Engineer: The target is the anti-sigma factor antagonist from Mycobacteriaceae: MGLLDIVRDVRDVAVVLRAEGDVDSSTADALMTALDAAVVEAQAHPARVLIVELDGVTYFGSAGLNALIGCAERGSAHGVAVRLVATNPEVTRPIEVTRLDSVLPPHRSVADALSSADGPQ

The starting nanobody, numbered sequentially, is: EVQLVESGGGLVQPGGSLRLSCAASGFFIRFYYMSWVRQAPGKGLEWIGRIELGDDTEYNPSLKSLVTISRDNSKNTLYLQMNSLRAEDTATYYCARHAFLGSEIEYWGQGTTVTVSS

In silico complex, binder last:
């Protein structure tokens, strides 16, 4: 039984993974598996961008933080830009407390995350 | 495989300064909390401090005025700057990676020895 729903959408400018529900110790493996697959998909995608959208997440514990940082590290190792979309305090607050926002700053929307990925930097 | 290799130890006079380095491989240090820990001869482990995501630092209060932890993410290297060294700072100094964000130490280096003596 999963309390987490994950949808992946391959767009022209990015791979987008959207999660809804609780990310805890019982659902974190499913999220990690989906993130791993999404990184591989983004690695093959011309844009080399993976957007992780967590606005529908209702609980986000330490297992979720671990899944995100692992995804970002694997993305870096393979030339994939991983961008986070999250406005829900249940997600943004744990990210801020651990300072994960310094390596995965939350964007307000997929459009905002795509604008950052396209910027000359 | 995760590896941590400390360097820069040696003999230094009281009042001197020393910078230790820790070269990391098998992972990117910018994604992890990293610590320095020391062990004086015949004594237990003493935590020196930690550098967190975003490069915020936390120090053992008894050492805070003497040490600075920094890192260079582009070189995957952690640093410990020590000033105003005293004989009691003689120890083996270890670099460590935390297992989880802010949790427990999972990986240790082999250490580098600092001797503070006239």
């Amino acid at each position: 039984m999963g309390l987490l729903d994950i949808v992946r959408d391959v767009r022209d400018v990015a791979v987008v993974l959207r999660a809804e529900g609780d990310v805890d110790s019982s659902t974190a493996d499913a999220l990690m598996t989906a993130l791993d697959a999404a990184v591989v998909e983004a690695q093959a995608h011309p844009a080399r961008v993976l957007i992780v959208e967590l606005d529908g997440v209702t609980y986000f514990g330490s297992a979720g933080l671990n899944a995100l940082i692992g995804c970002a590290e694997r993305g870096s190792a393979h030339g994939v830009a991983v961008r986070l979309v999250a406005t829900n305090p249940e997600v943004t607050r744990p990210i801020e407390v651990t300072r994960l926002d310094s390596v995965l700053p939350p964007h307000r929307s997929v459009a905002d995350a795509l604008s950052s990925a396209d910027g000359p930097q | 495989e995760v590896q941590l290799v400390e360097s820069g130890g040696g003999l230094v006079q009281p009042g001197g300064s020393l910078r230790l380095s820790c070269a990391a491989s098998g992972f990117f240090i910018r994604f992890y909390y990293m610590s320095w820990v020391r062990q004086a001869p015949g004594k237990g482990l003493e935590w020196i401090g930690r550098i967190e995501l975003g490069d915020d630092t936390e120090y053992n209060p008894s050492l805070k005025s003497l040490v600075t932890i920094s890192r260079d993410n582009s070189k995957n290297t952690l640093y410990l700057q020590m000033n105003s060294l005293r004989a009691e700072d003689t120890a083996t100094y270890y670099c460590a990676r935390h297992a989880f964000l802010g949790s427990e130490i999972e990986y240790w280096g082999q250490g580098t020895t600092v001797t503070v003596s006239s």

Analyst: All structures and binding effects here are computed, and would need experiments to confirm them.

Engineer: Binder E52 has no steady contact, and G54's backbone hydrogen-bonds to target S102. How does E52D/G54A in CDR2 alter the interaction?

Analyst: It is predicted to enhance it. D52 forms a salt bridge with target R99, A54 packs against that arginine, and binder L53's backbone takes over the S102 bond. Either mutation could be responsible, and both enter the parent sequence.

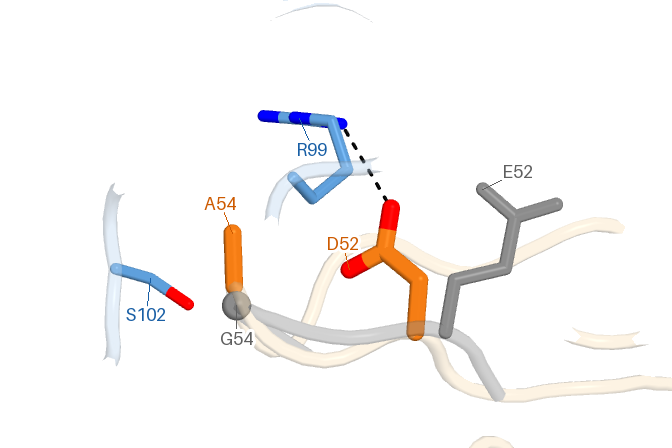
E52D/G54A is shown by target R99 and S102, with old side chains gray, new ones orange and target residues blue. Throughout, dashed lines are the polar contacts of just the one model drawn; the text follows the consensus of the predictions, so the two can differ.

Engineer: In CDR1, F27 grazes target E73 and R30 rests on target V103. How does F27Y/R30T compare with the parent sequence?

Analyst: It is expected to underperform. Y27 stays peripheral and T30 hardly reaches V103, so the shorter side chain may contribute.

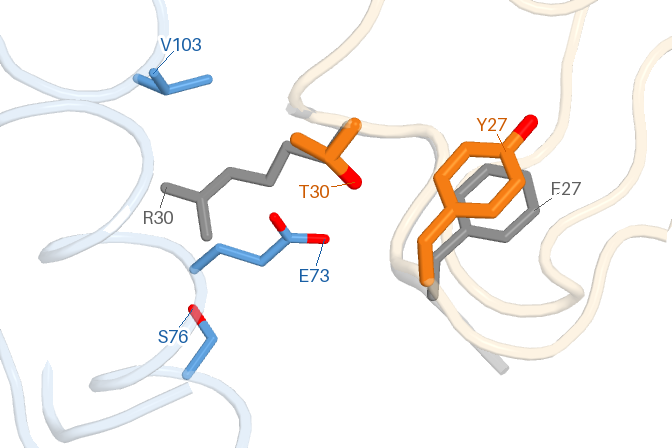
F27Y/R30T appears with target E73, S76 and V103.

Engineer: Binder Y32 and Y33 hydrogen-bond to target E73 and T98, respectively. L53 contacts target R99, L100 and S102, and L101 meets target S62, L65 and T98. Does Y32K/Y33L/L53R/L101F undermine binding?

Analyst: Yes, severely, in the prediction. No reliable binding arrangement emerges. Losing the tyrosine bonds or placing arginine beside target R99 might be to blame.

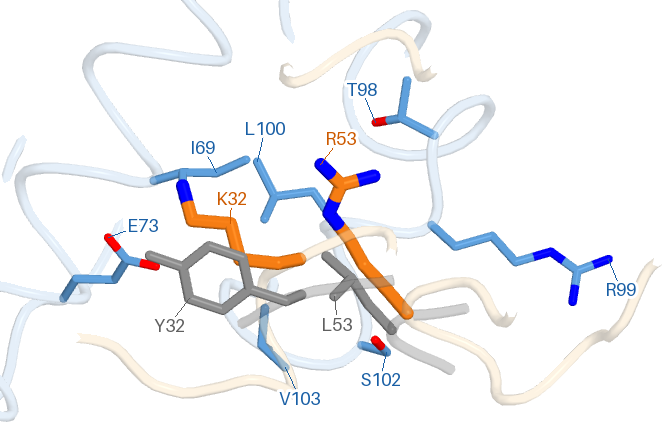
Y32K and L53R are shown with target residues including E73, R99 and L100.

Engineer: With binder R30 still against target V103, is R30K a gain or a loss?

Analyst: Neither, as modelled, so the parent sequence stays. Lysine brushes target S76, V103 and Q121, and probably substitutes adequately as another long, positive side chain.

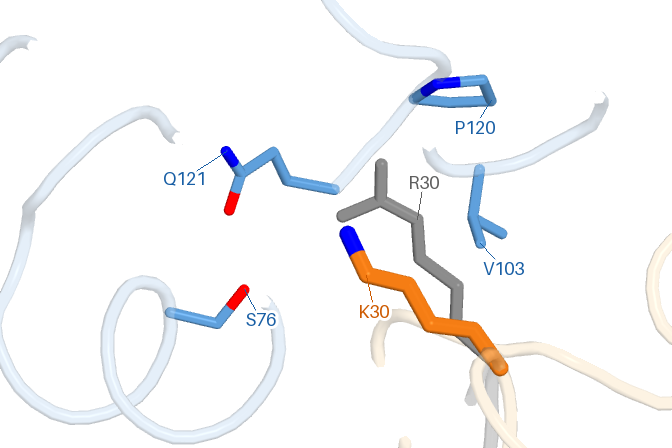
R30K is drawn with target S76, V103 and Q121.

Engineer: Binder R30 touches target V103, Y33 bonds to target T98's backbone, and D52 and A54 engage target R99. True or false: R30Q/Y33W/D52E/A54E costs binding.

Analyst: True, and the predicted loss is large. The mutant cannot be placed with confidence, leaving the cause unresolved.

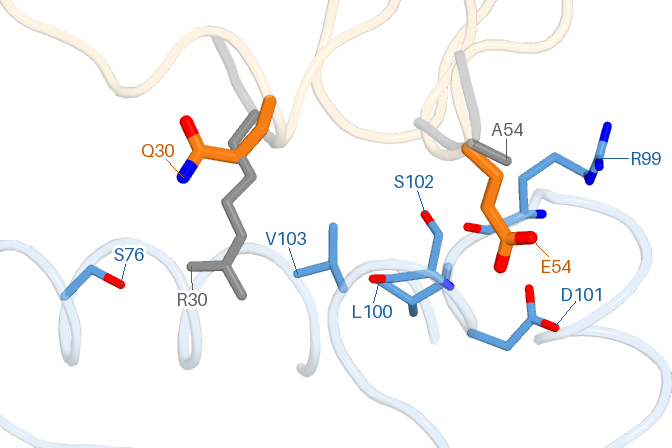
R30Q and A54E are overlaid on the earlier pose near target R99 and V103.

Engineer: Binder F28 contacts target E73, S76 and A77, while R30 and L53 meet the target's R99–V103 loop. In CDR3, L101 touches target S62, L65 and T98. What does F28L/R30K/L53P/L101F do to the interaction?

Analyst: It strengthens the modelled interaction, and all four join the parent sequence. F101 keeps leucine's contacts and adds target G61, P94 and V97. L28 holds target E73, K30 is peripheral, and P53 lies against target R99 and L100 without the S102 bond. Binder Y33 trades its T98 hydrogen bond for packing. The larger ring at 101 plausibly fills its site better, though this mutant doesn't isolate it.

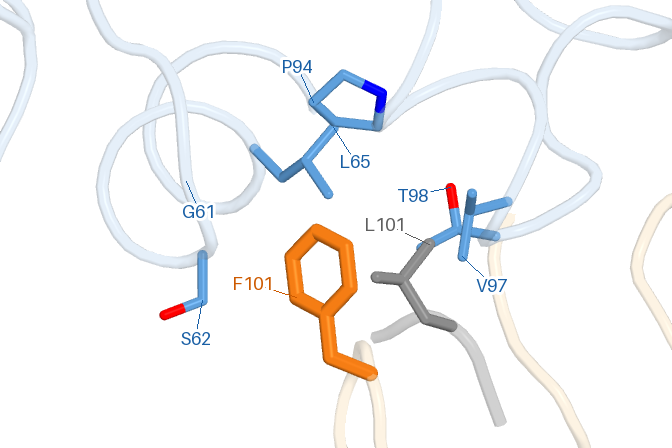
L101F is shown among target G61, L65, P94 and V97, with the old binder laid onto the new pose.

Engineer: Binder Y33 now lies against target T98 and R99. How does Y33F measure up?

Analyst: It is predicted to outperform the parent sequence and is carried forward. Phenylalanine keeps both contacts, perhaps avoiding the cost of burying a hydroxyl that no longer bonds to the target.

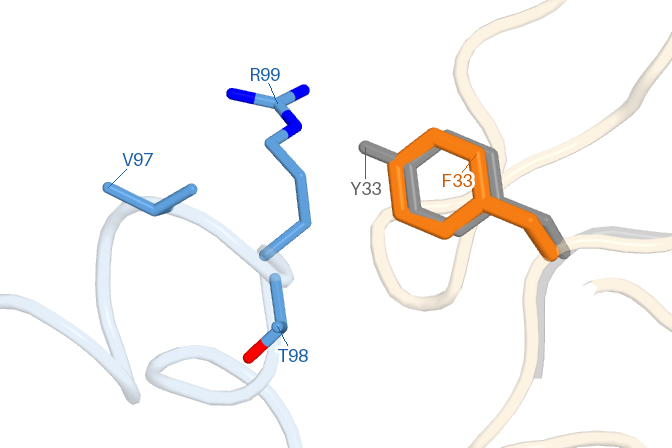
Y33F appears beside target V97, T98 and R99.

Engineer: Binder F31 nestles among target I69, A72, E73, L100 and V103, and D52 pairs with target R99. Does F31R/D52E undermine that fit?

Analyst: Yes, computed binding falls sharply, with no dependable pose. Arginine probably suits that largely hydrophobic patch poorly, though the longer acid at 52 could also hurt.

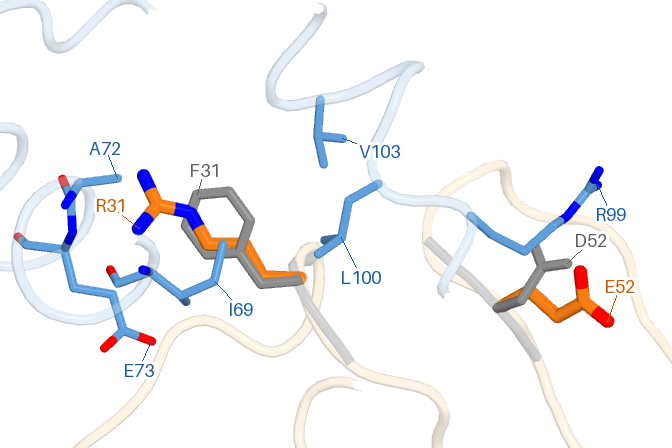
F31R/D52E is overlaid on the earlier pose near target I69, R99 and L100.

Engineer: Binder Y32 touches target I69, and F33 touches target T98 and R99. Would Y32H/F33T be a gain or a loss?

Analyst: Neither is predicted, and it isn't kept. T33 has no stable contact, but H32 hydrogen-bonds to target E73 and binder F100 gains target L100, which may compensate.

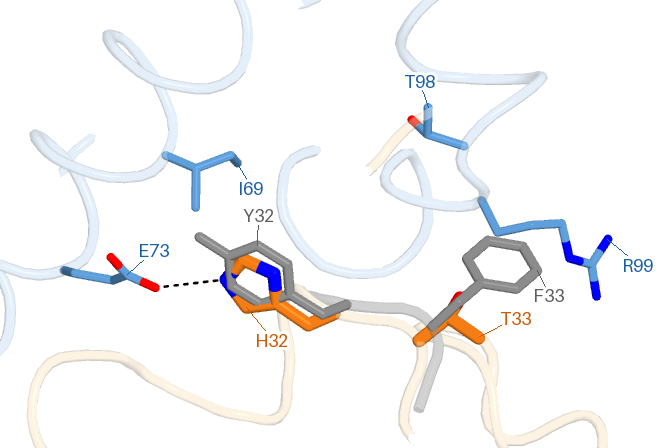
Y32H/F33T is drawn with target I69, E73, T98 and R99.

Engineer: Binder K30 only skims target V103. True or false: K30Y sacrifices some binding.

Analyst: True, predicted binding drops. Tyrosine actually sits more firmly against V103, so the contacts don't explain the loss.

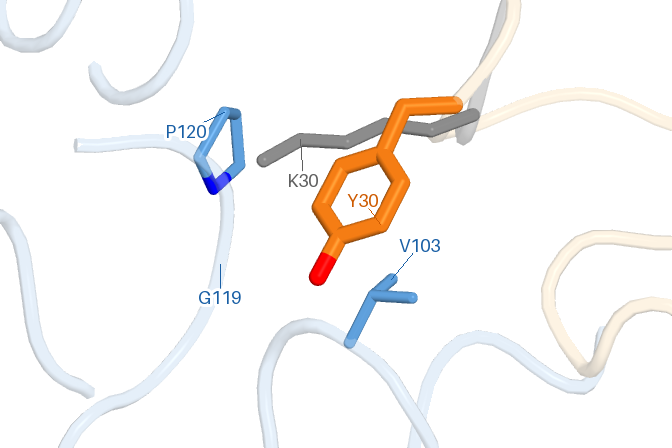
K30Y appears with target V103, G119 and P120.

Engineer: Binder D56 in CDR2 forms a salt bridge with target R99. How does D56P change the interaction?

Analyst: The computed interaction is greatly diminished, with no trustworthy placement. Proline removes the charge that pairs with R99 and may also distort the loop.

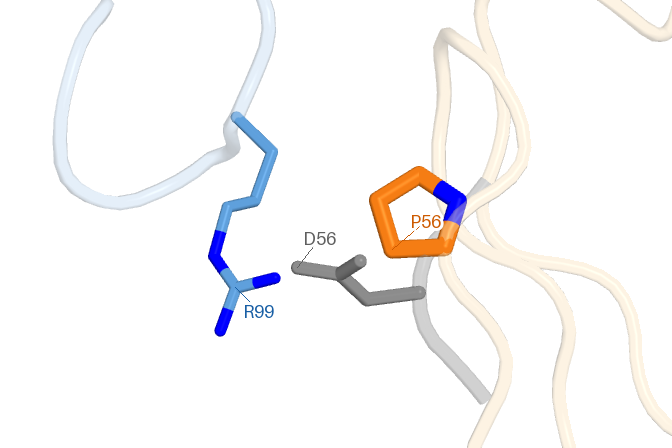
D56P is shown beside target R99.

Engineer: Binder F31 occupies the hydrophobic patch, F33 and D56 engage target R99, and F100 covers target L65, N66, I69 and T98. Evaluate F31L/F33K/D56E/F100S against the parent sequence.

Analyst: It is expected to fall far short, and its pose is uncertain. Removing three aromatic rings likely strips away much nonpolar packing, but no single mutation can be blamed.

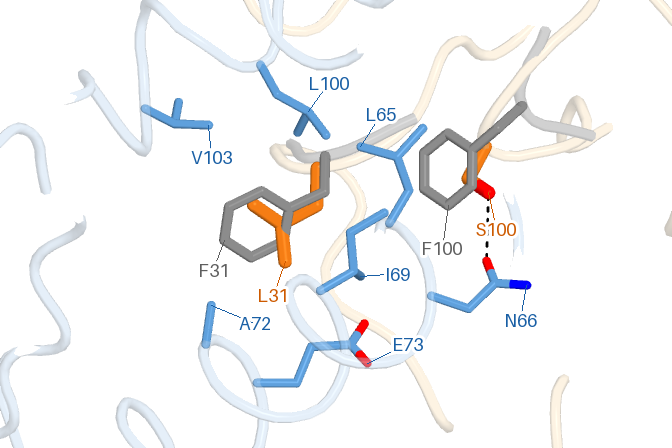
F31L and F100S appear with target residues including L65, I69 and V103.

Engineer: Binder Y32 leans on target I69. Does Y32G undermine the parent sequence?

Analyst: Yes, heavily, by prediction. Glycine makes no lasting contact. Binder P53 gains a backbone bond to target S102 and binder F100 reaches target L100, but these apparently cannot replace the ring.

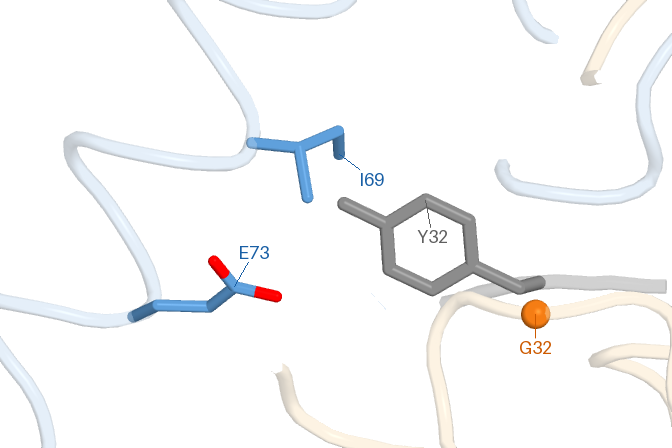
Y32G is drawn with target I69 and E73.

Engineer: Binder L28's backbone bonds to target E73, K30 skims target V103, D52 pairs with target R99, and F100 covers the helix around target N66. Is L28P/K30D/D52S/F100W a gain or a loss?

Analyst: A large predicted loss, with no convincing pose. Proline cannot donate a backbone hydrogen bond, serine cannot form a salt bridge, and tryptophan may crowd the helix, but their effects can't be separated.

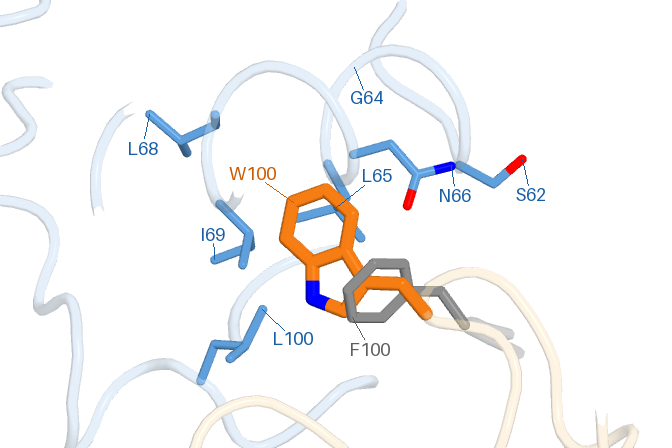
F100W is overlaid on the earlier pose near target L65, N66 and I69.

Engineer: Binder F31 sits among target I69, A72, E73, L100 and V103. True or false: F31W costs binding.

Analyst: True, as modelled. Tryptophan keeps those contacts and adds a hydrogen bond to E73. However, binder L28 loses its E73 bond, Y32 leaves target I69, and F100 swaps target N66 for S62. The bigger ring seems to unsettle its neighbours.

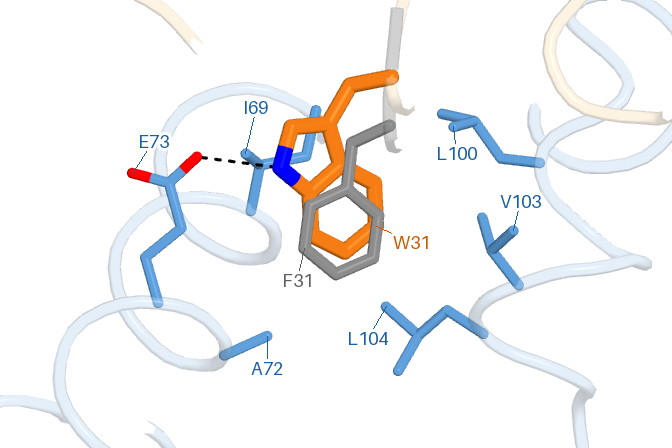
F31W appears among target I69, A72, E73, L100 and V103.

Engineer: Binder F101 spans target G61, S62, L65, P94, V97 and T98. How does F101I affect the interaction?

Analyst: It diminishes the predicted interaction. Isoleucine retains only S62 and L65, and new CDR2 backbone bonds to target S102 don't make up for it. The ring's reach probably matters.

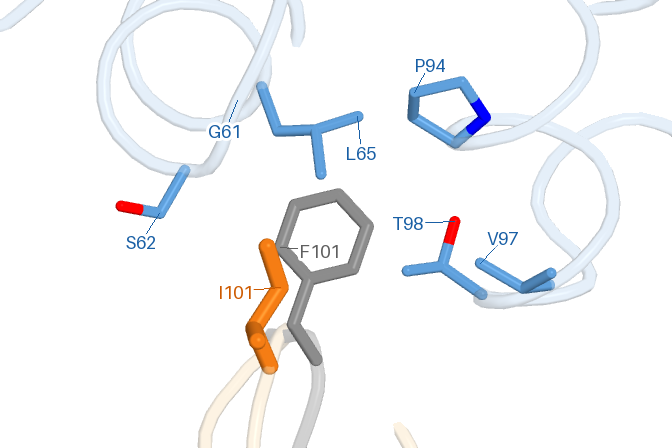
F101I is shown with target S62, L65, P94 and V97.

Engineer: Binder P53 rests against target R99 and L100. How does P53V compare?

Analyst: It is expected to perform far worse, and has no reliable pose. Leucine was accommodated in earlier designs, so valine's branching near the backbone may be the problem.

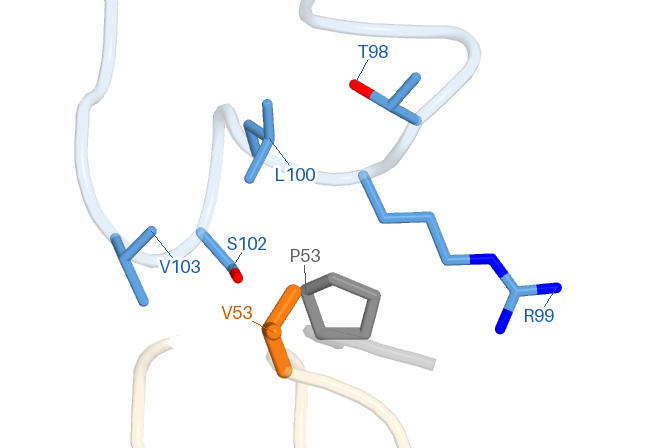
P53V appears near target R99, L100 and S102.

Engineer: Returning to binder Y32 on target I69, does Y32V undermine binding?

Analyst: Yes, the computed drop is steep. Valine, like glycine, holds no steady contact, suggesting that hydrophobicity without reach is insufficient.

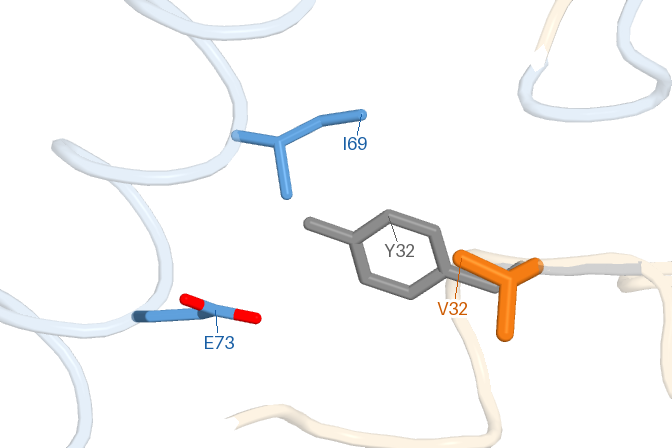
Y32V is drawn beside target I69 and E73.

Engineer: Binder F33 contacts target T98 and R99. Would F33W be a gain or a loss?

Analyst: Neither, by prediction, so F33 stays. Tryptophan keeps both contacts and hydrogen-bonds to T98's backbone, while binder P53 bonds to target S102. These bonds may merely repay the cost of displacing water.

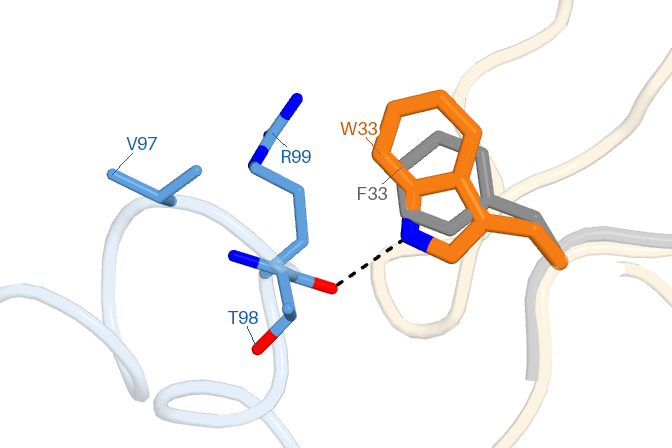
F33W appears with target V97, T98 and R99.

Engineer: Which design is best overall?

Analyst: The one carrying F28L/R30K/Y33F/E52D/L53P/G54A/L101F: EVQLVESGGGLVQPGGSLRLSCAASGFLIKFYFMSWVRQAPGKGLEWIGRIDPADDTEYNPSLKSLVTISRDNSKNTLYLQMNSLRAEDTATYYCARHAFFGSEIEYWGQGTTVTVSS

It is predicted to bind far better than the start, with moderate confidence in its interface.

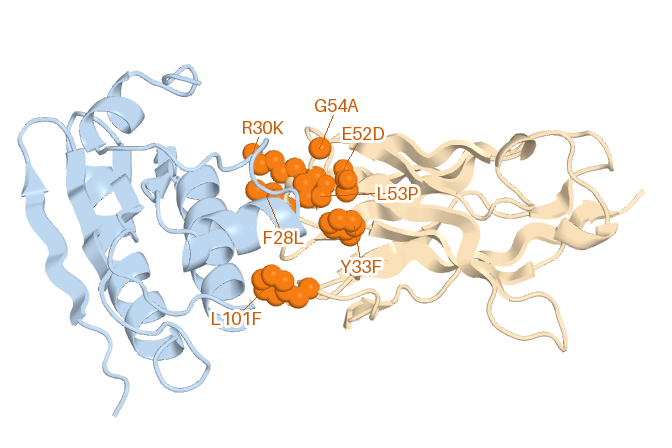
The final complex shows the target in pale blue, the binder in pale orange and the mutated side chains as orange spheres.

Engineer: What does this target want from a binder?

Analyst: The predictions favor well-fitted aromatic rings: binder F31 between target I69, L100 and V103, F100 along target L65, N66 and I69, and F101 reaching target P94 and V97. Binder position 32 also seems to need a ring, with histidine tolerated alongside F33T, while 33 accepts phenylalanine or tryptophan. Around target R99, they favor the binder's acidic D52 and D56, with P53 packed alongside. Binder L28's backbone holds target E73, and position 30 does best with lysine or arginine.

They argue against tryptophan at binder position 31, glycine or valine at 32, valine at 53, proline at 56 and isoleucine at 101. An extra contact alone does not assure better predicted binding.